Biochemist: The target is the flagellar protein FlhE from Halomonadaceae: MPSVMVAMSDRTSSSQAITPPTGVPLRNAVLSRIQWRFESPPGTPVNAWLCHPERCVALSGMRGSTTALSGMLASAPLYFRFTLQPGQRPVRVQGLQVIVNYQ

The starting nanobody, numbered sequentially along its chain, is: DVQLVESGGGLVQPGGSLRLSCAASGFSISNAVLGWFRQAPGKEREFIGAINVARDVIFYAVSEKGRFTISRDNSKNTLYLQMNSLRPEDTAVYYCAAIDLLRAKTPRFEYWGQGTLVTVSS

A model of the two together, with the target as the first chain:
């Protein structure tokens, strides 16, 4: 699974674009629920967001579910974005995953 | 010779669970997008969901309402569909499908299994 090196507290580190798998039959489909997860080393919390081009949602913990992007276009890319907390050393966040329900 | 073979279908009571398997041969699923479809009698084929190569993105059509889970085991060259809380409207022939990214010229599922029947009835 993809990973992101998080090296700055004052700039975001973004994942690669997370797009629908090739062949998914999207017309004017919109997002419904998104389950998300990532992994950071123990004792190394990061500030995290899940972003659609129209908005970002702040994430608590290392896994969860959100409907805050519901109604936004499902074909658009999603990104995880991270910052370090102040004084934190660079960390690699791993195991990035989204599970998307669309309508 | 590329082949996908579904198995695990059968008769199950409402509320029950069933796990479908799709064994691939003639190509490696490690480089494929994999999907599940179903077709109920008298209806058009319906997309259920797909999982990408890296397994970091899984898309489901919302009609399954969180009851289905797609997974893949590249070491066994096999795709799975776990179906829980089954309802009579889930009765259909279930098909697995693949886009082999090393061979594909278009973003369409080109390889299909023959299907496995799932019947949800009392």
């Amino acid at each position: 699974m993809p990973s992101v090196m998080v090296a700055m507290s004052d700039r975001t580190s973004s994942s690669q674009a997370i797009t629908p798998p090739t062949g998914v039959p999207l017309r004017n489909a919109v997002l419904s629920r998104i389950q998300w997860r990532f992994e950071s080393p123990p004792g190394t919390p990061v500030n995290a967001w899940l972003c659609h081009p129209e908005r970002c949602v702040a994430l608590s913990g290392m896994r969860g579910s959100t409907t805050a992007l519901s109604g936004m276009l499902a074909s658009a890319p999603l990104y995880f974005r991270f910052t370090l907390q102040p004084g934190q050393r660079p960390v690699r966040v791993q195991g990035l995953q989204v599970i998307v329900n669309y309508q | 010779d590329v082949q996908l073979v579904e198995s695990g279908g059968g008769l199950v009571q409402p509320g029950g669970s069933l796990r479908l398997s799709c064994a691939a041969s003639g190509f490696s699923i490690s480089n494929a997008v994999l999907g599940w479809f179903r077709q109920a009698p008298g209806k058009e084929r319906e997309f259920i969901g797909a999982i990408n190569v890296a397994r970091d993105v899984i898309f489901y059509a919302v009609s399954e309402k969180g009851r289905f889970t797609i997974s893949r085991d590249n070491s066994k060259n096999t795709l799975y569909l776990q179906m829980n809380s089954l309802r009579p409207e889930d009765t259909a022939v279930y098909y697995c499908a693949a886009i082999d990214l090393l061979r594909a010229k278009t973003p369409r599922f080109e390889y299909w299994g023959q299907g496995t029947l799932v019947t949800v009835s009392s």

Structural biologist: All structures and binding effects here come from computed models of the complex, not from measurements.

Biochemist: What does N52Y+D56N do in the binder's CDR2?

Structural biologist: It ranks about the same, so the starting design stays. Y52 still lies against target P21. N56 keeps the backbone hydrogen bond with target V98 but trades contact with P2 for Q97. Nearby, binder R55 moves its hydrogen bond from target Q97 to A17, and binder V57 loses target P21. Neither mutation's own effect can be separated here.

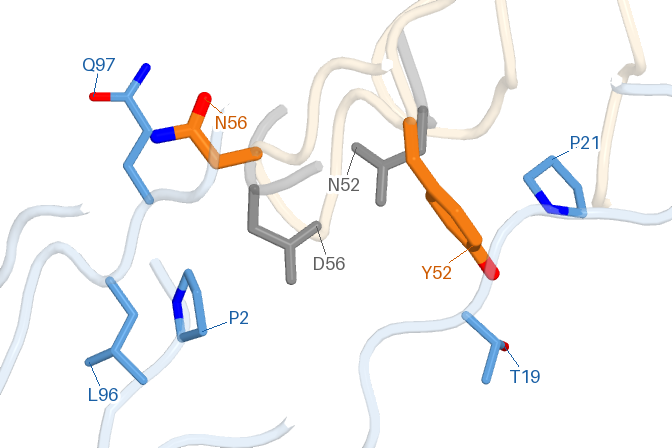
N52Y+D56N near target P2, P21 and Q97, with old side chains gray, new ones orange and target residues blue. Only one of the repeated predictions is pictured each time, with dashes for its possible hydrogen bonds; the discussion ignores those that don't recur across predictions.

Biochemist: And I58S+F109L, in CDR2 and CDR3?

Structural biologist: That is a large predicted loss. Binder I58 normally forms backbone hydrogen bonds with target V98 and V100 and touches target I99, while binder F109 covers target G23. The mutant cannot be placed reliably. Both substitutions remove nonpolar surface, which may matter, but either could be responsible.

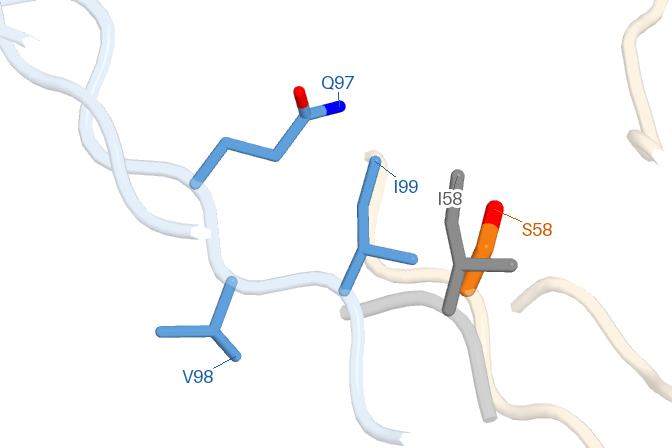
I58S laid onto the earlier design's pose, beside target Q97, V98 and I99.

Biochemist: How does A50I+F109Y fare?

Structural biologist: It ranks far lower. The small A50 in CDR2 originally touches target P21, and F109 meets target G23. Isoleucine may crowd the proline, or the added hydroxyl may be poorly accommodated; the mutant's model is too uncertain to say.

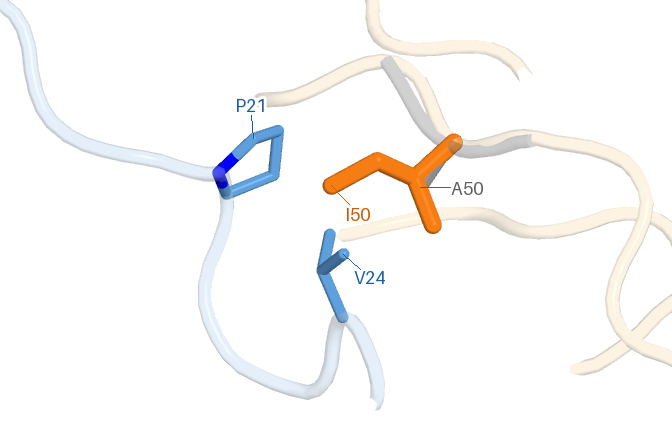
A50I superimposed on the earlier pose, with target P21 and V24.

Biochemist: What about A50H+I99N?

Structural biologist: Predicted binding is much weaker, with no dependable arrangement of the complex. Binder A50 and I99, the latter in CDR3, normally rest on target P21 and T22 respectively. Both become polar, and position 50 also grows, which plausibly suits this target loop poorly.

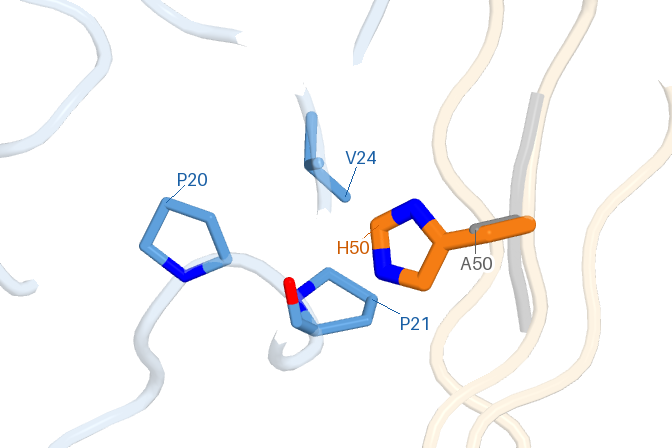
A50H placed on the earlier pose, near target P20, P21 and V24.

Biochemist: What happens with F59T alone?

Structural biologist: It ranks far worse. In the starting design, this CDR2 ring nestles among target P20, P21, V24, L26, V100 and Y102, bridging a loop and a strand. Threonine is probably too short and polar to fill that hydrophobic hollow, and no convincing bound model emerges.

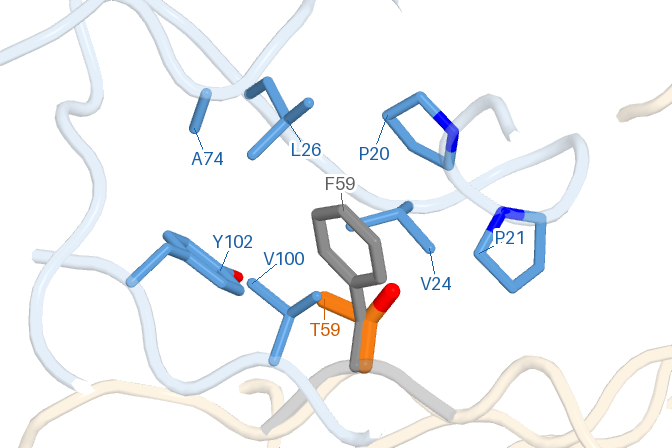
F59T overlaid on the earlier pose, among target P20, P21, V24, L26, V100 and Y102.

Biochemist: And V57L, also in CDR2?

Structural biologist: The modelled interaction gets weaker. Valine sits between target I18, P21 and V98, whereas the mutant's placement is uncertain. Leucine is also hydrophobic, so its extra length or different branching is the likelier problem.

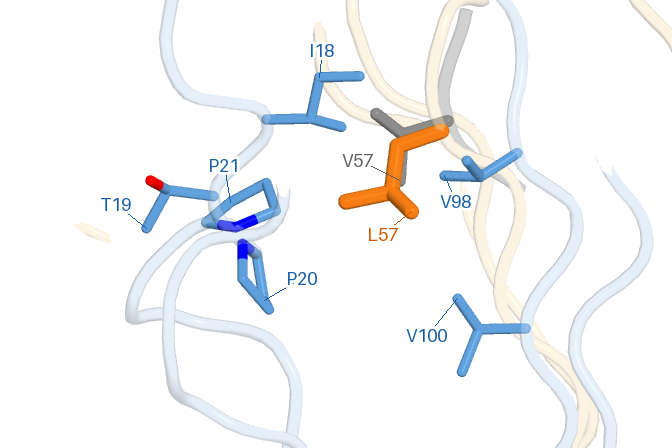
V57L with target I18, P21, V98 and their neighbors.

Biochemist: What does A50F do by itself?

Structural biologist: It brings a large predicted loss. A bulky ring replaces the methyl group against target P21, and the complex can no longer be modelled with confidence. All three larger residues at position 50 appear in poor mutants, suggesting little room, although only this one isolates the position.

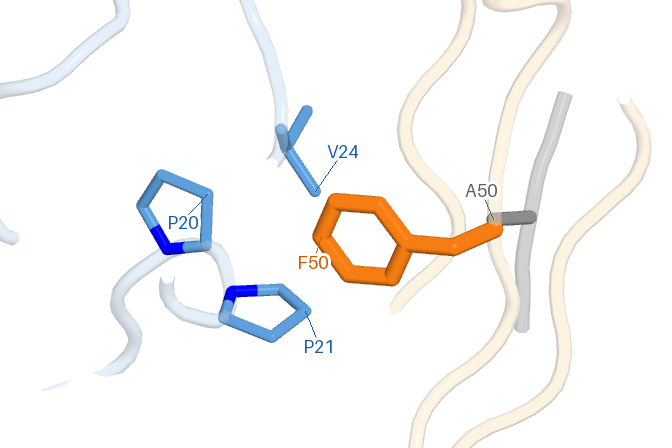
A50F beside target P20, P21 and V24.

Biochemist: How about A104R+P107D in CDR3?

Structural biologist: This gives a large predicted gain and becomes the best design so far. P107 only grazes target T22 and G23, while D107 settles against T22. Position 104 has no lasting target contact as either alanine or arginine. Replacing proline may let CDR3 bring a polar side chain up to the threonine, but neither mutation can take the credit alone.

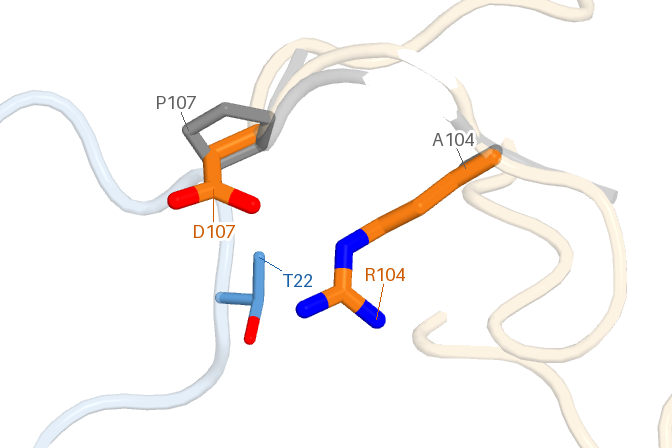
A104R+P107D with target T22.

Biochemist: With that pair carried forward, what does V57I do?

Structural biologist: It ranks lower than the best design so far. Isoleucine retains valine's contacts with target I18, P21 and V98 and adds T19 and V100. Touching more residues need not mean fitting better: the extra carbon may strain an already filled space.

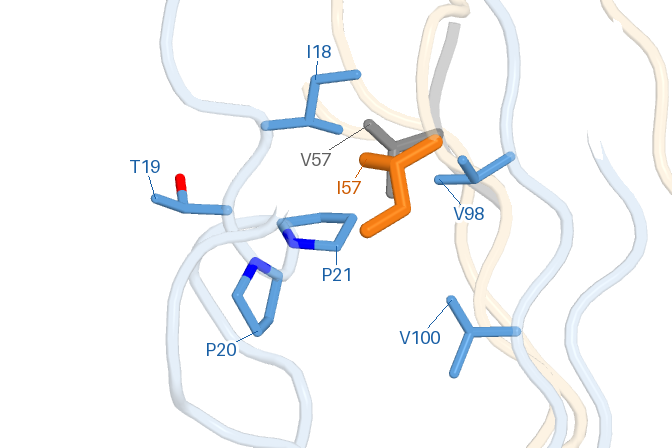
V57I among target I18, T19, P21, V98 and V100.

Biochemist: And I51R+A54I in CDR2?

Structural biologist: Predicted binding is far weaker, and the binder has no reliable placement. Beforehand, I51 merely brushes target P21, and A54 target M1, so direct contacts explain little. An effect on the shape of CDR2 is possible.

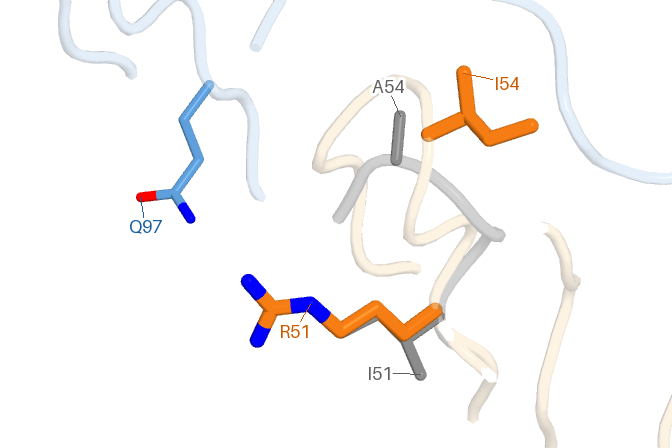
I51R+A54I with target Q97.

Biochemist: What comes of V57F+F59H?

Structural biologist: A large predicted loss, without a trustworthy bound model. V57 normally meets target I18, P21 and V98, and F59 the adjoining patch that includes V24, V100 and Y102. Phenylalanine could overfill the first site, while histidine brings polarity into the second.

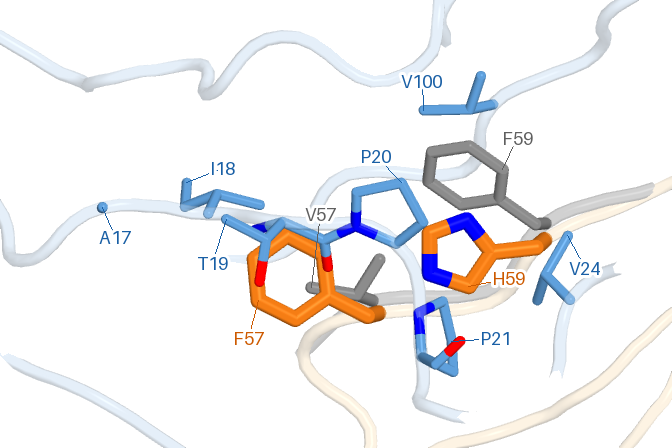
V57F+F59H laid onto the earlier pose, near target I18, P21, V24 and V100.

Biochemist: How does V57M compare?

Structural biologist: It ranks far worse. Methionine keeps target I18 and V98 and reaches T19, P20, L78 and V100, but gives up P21. Binder D56 also picks up target I18. As with leucine and isoleucine, the likely lesson is that this site suits valine's compact shape.

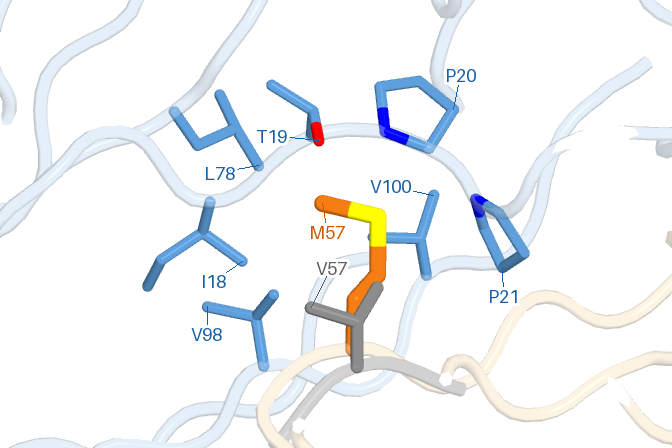
V57M among target I18, P21, L78, V98 and V100.

Biochemist: And V33Y+V57L?

Structural biologist: The modelled interaction gets much weaker. V33 in CDR1 ordinarily touches target T22, and V57 target I18, P21 and V98; the mutant's contacts are too uncertain to describe. V57L already ranks worse alone in the starting design, so the tyrosine's share is unclear.

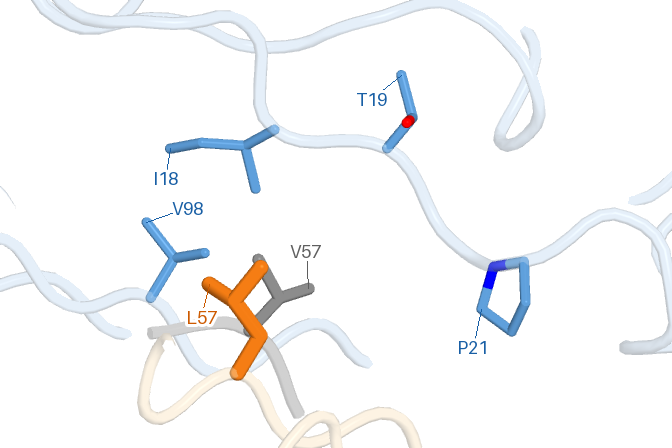
V57L beside target I18, T19, P21 and V98.

Biochemist: What about D56N on its own?

Structural biologist: It ranks far better, joining A104R+P107D in the best design so far. Both residues touch target P2 and make a backbone hydrogen bond with target V98, so the contacts do not explain the gain. Removing a negative charge from a partly buried spot may help. If so, N52Y or the different CDR3 could mask that benefit in the earlier N52Y+D56N mutant.

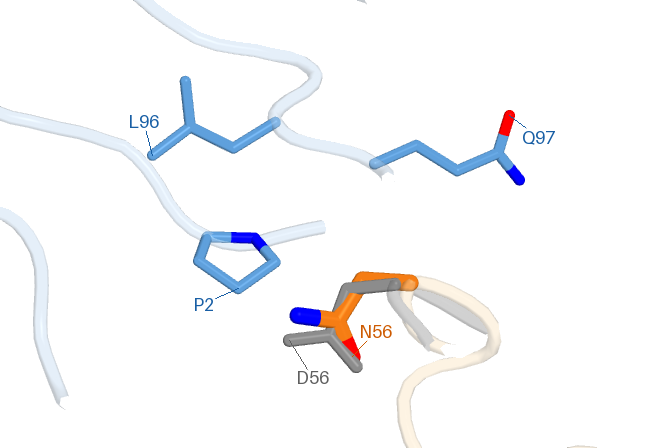
D56N near target P2, L96 and Q97.

Biochemist: From there, what does N56G+D107S do?

Structural biologist: Predicted binding becomes much weaker. G56 keeps the backbone bond with target V98 but loses P2, and S107 only skims target T22 and G23. Binder R55 also loses its bond to target Q97. New contacts from binder V33 to target P21 and binder F59 to target T19 apparently do not compensate. Glycine may loosen CDR2, though either mutation could drive the loss.

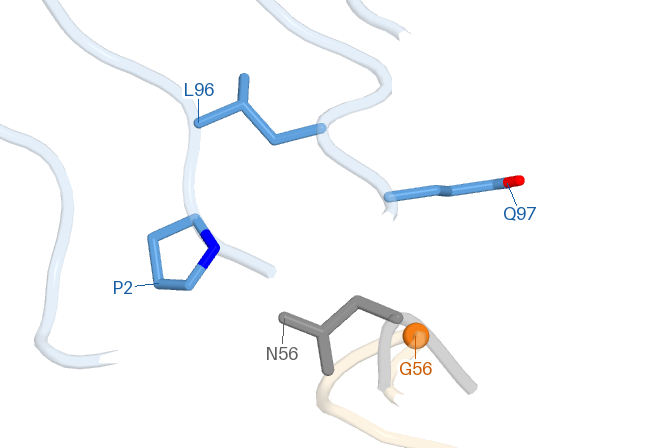
N56G beside target P2, L96 and Q97.

Biochemist: And the charge reversal R103E in CDR3?

Structural biologist: The ranking is essentially unchanged, and the mutation is not kept. Neither side chain makes a persistent target contact, which probably explains the indifference to charge.

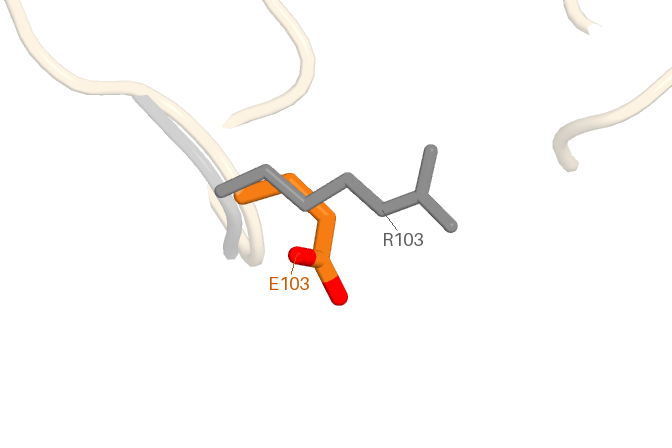
R103E, with no target residue close enough to be drawn.

Biochemist: How does R55K+I58N in CDR2 fare?

Structural biologist: It ranks far lower. R55's hydrogen bond to target Q97 gives way to bonds from K55 to the backbone of target M1 and A17. N58 keeps the backbone bonds with target V98 and V100, but sets a polar amide against target I99. Contacts shift elsewhere too: binder F47 loses target Y102, and binder N52 loses target P21. Together with I58S, this hints that position 58 needs a nonpolar side chain, though neither mutation appears alone.

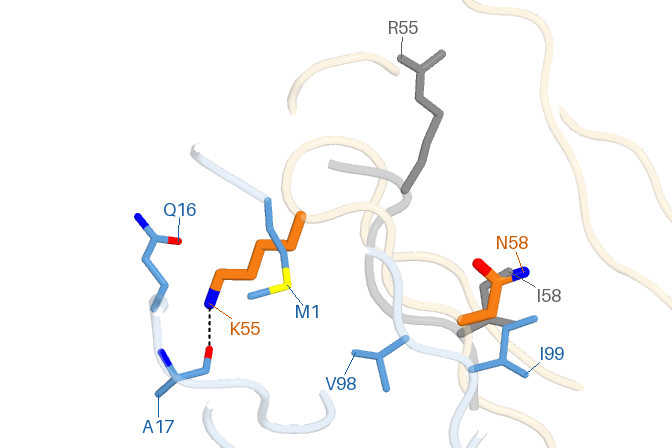
R55K+I58N with target M1, A17, V98 and I99.

Biochemist: Which design is best overall?

Structural biologist: The one carrying D56N+A104R+P107D, which ranks far above the start and has a confidently predicted interface: DVQLVESGGGLVQPGGSLRLSCAASGFSISNAVLGWFRQAPGKEREFIGAINVARNVIFYAVSEKGRFTISRDNSKNTLYLQMNSLRPEDTAVYYCAAIDLLRRKTDRFEYWGQGTLVTVSS

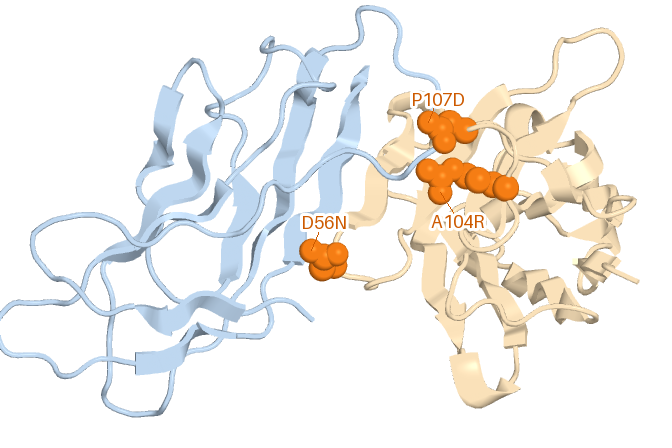
The whole final complex, with the target pale blue, the binder pale orange and the side chains of D56N+A104R+P107D as orange spheres.

Biochemist: So what does this target want from a binder?

Structural biologist: The predictions favor a binder strand paired with the target strand from V98 to Y102, through backbone hydrogen bonds from binder N56, I58, Y60 and V62. At its ends, binder R55 and E64 bond to target Q97 and N101. Alongside, the target's proline-rich loop takes closely fitted hydrophobic groups, most clearly a compact valine at binder position 57 and a phenylalanine at 59. Binder F47, in the framework, covers target V24, P25 and Y102, while binder V33, I99 and F109 meet the loop at T22 and G23.

They also favor neutral asparagine over aspartate at 56, and R104 with D107 as a pair, of which only D107 steadily touches the target. The changes to avoid are extra bulk at 50 or 57, a small polar residue at 59 and, less certainly, polar residues at 58. In these models, fit matters more than how many target residues a side chain reaches.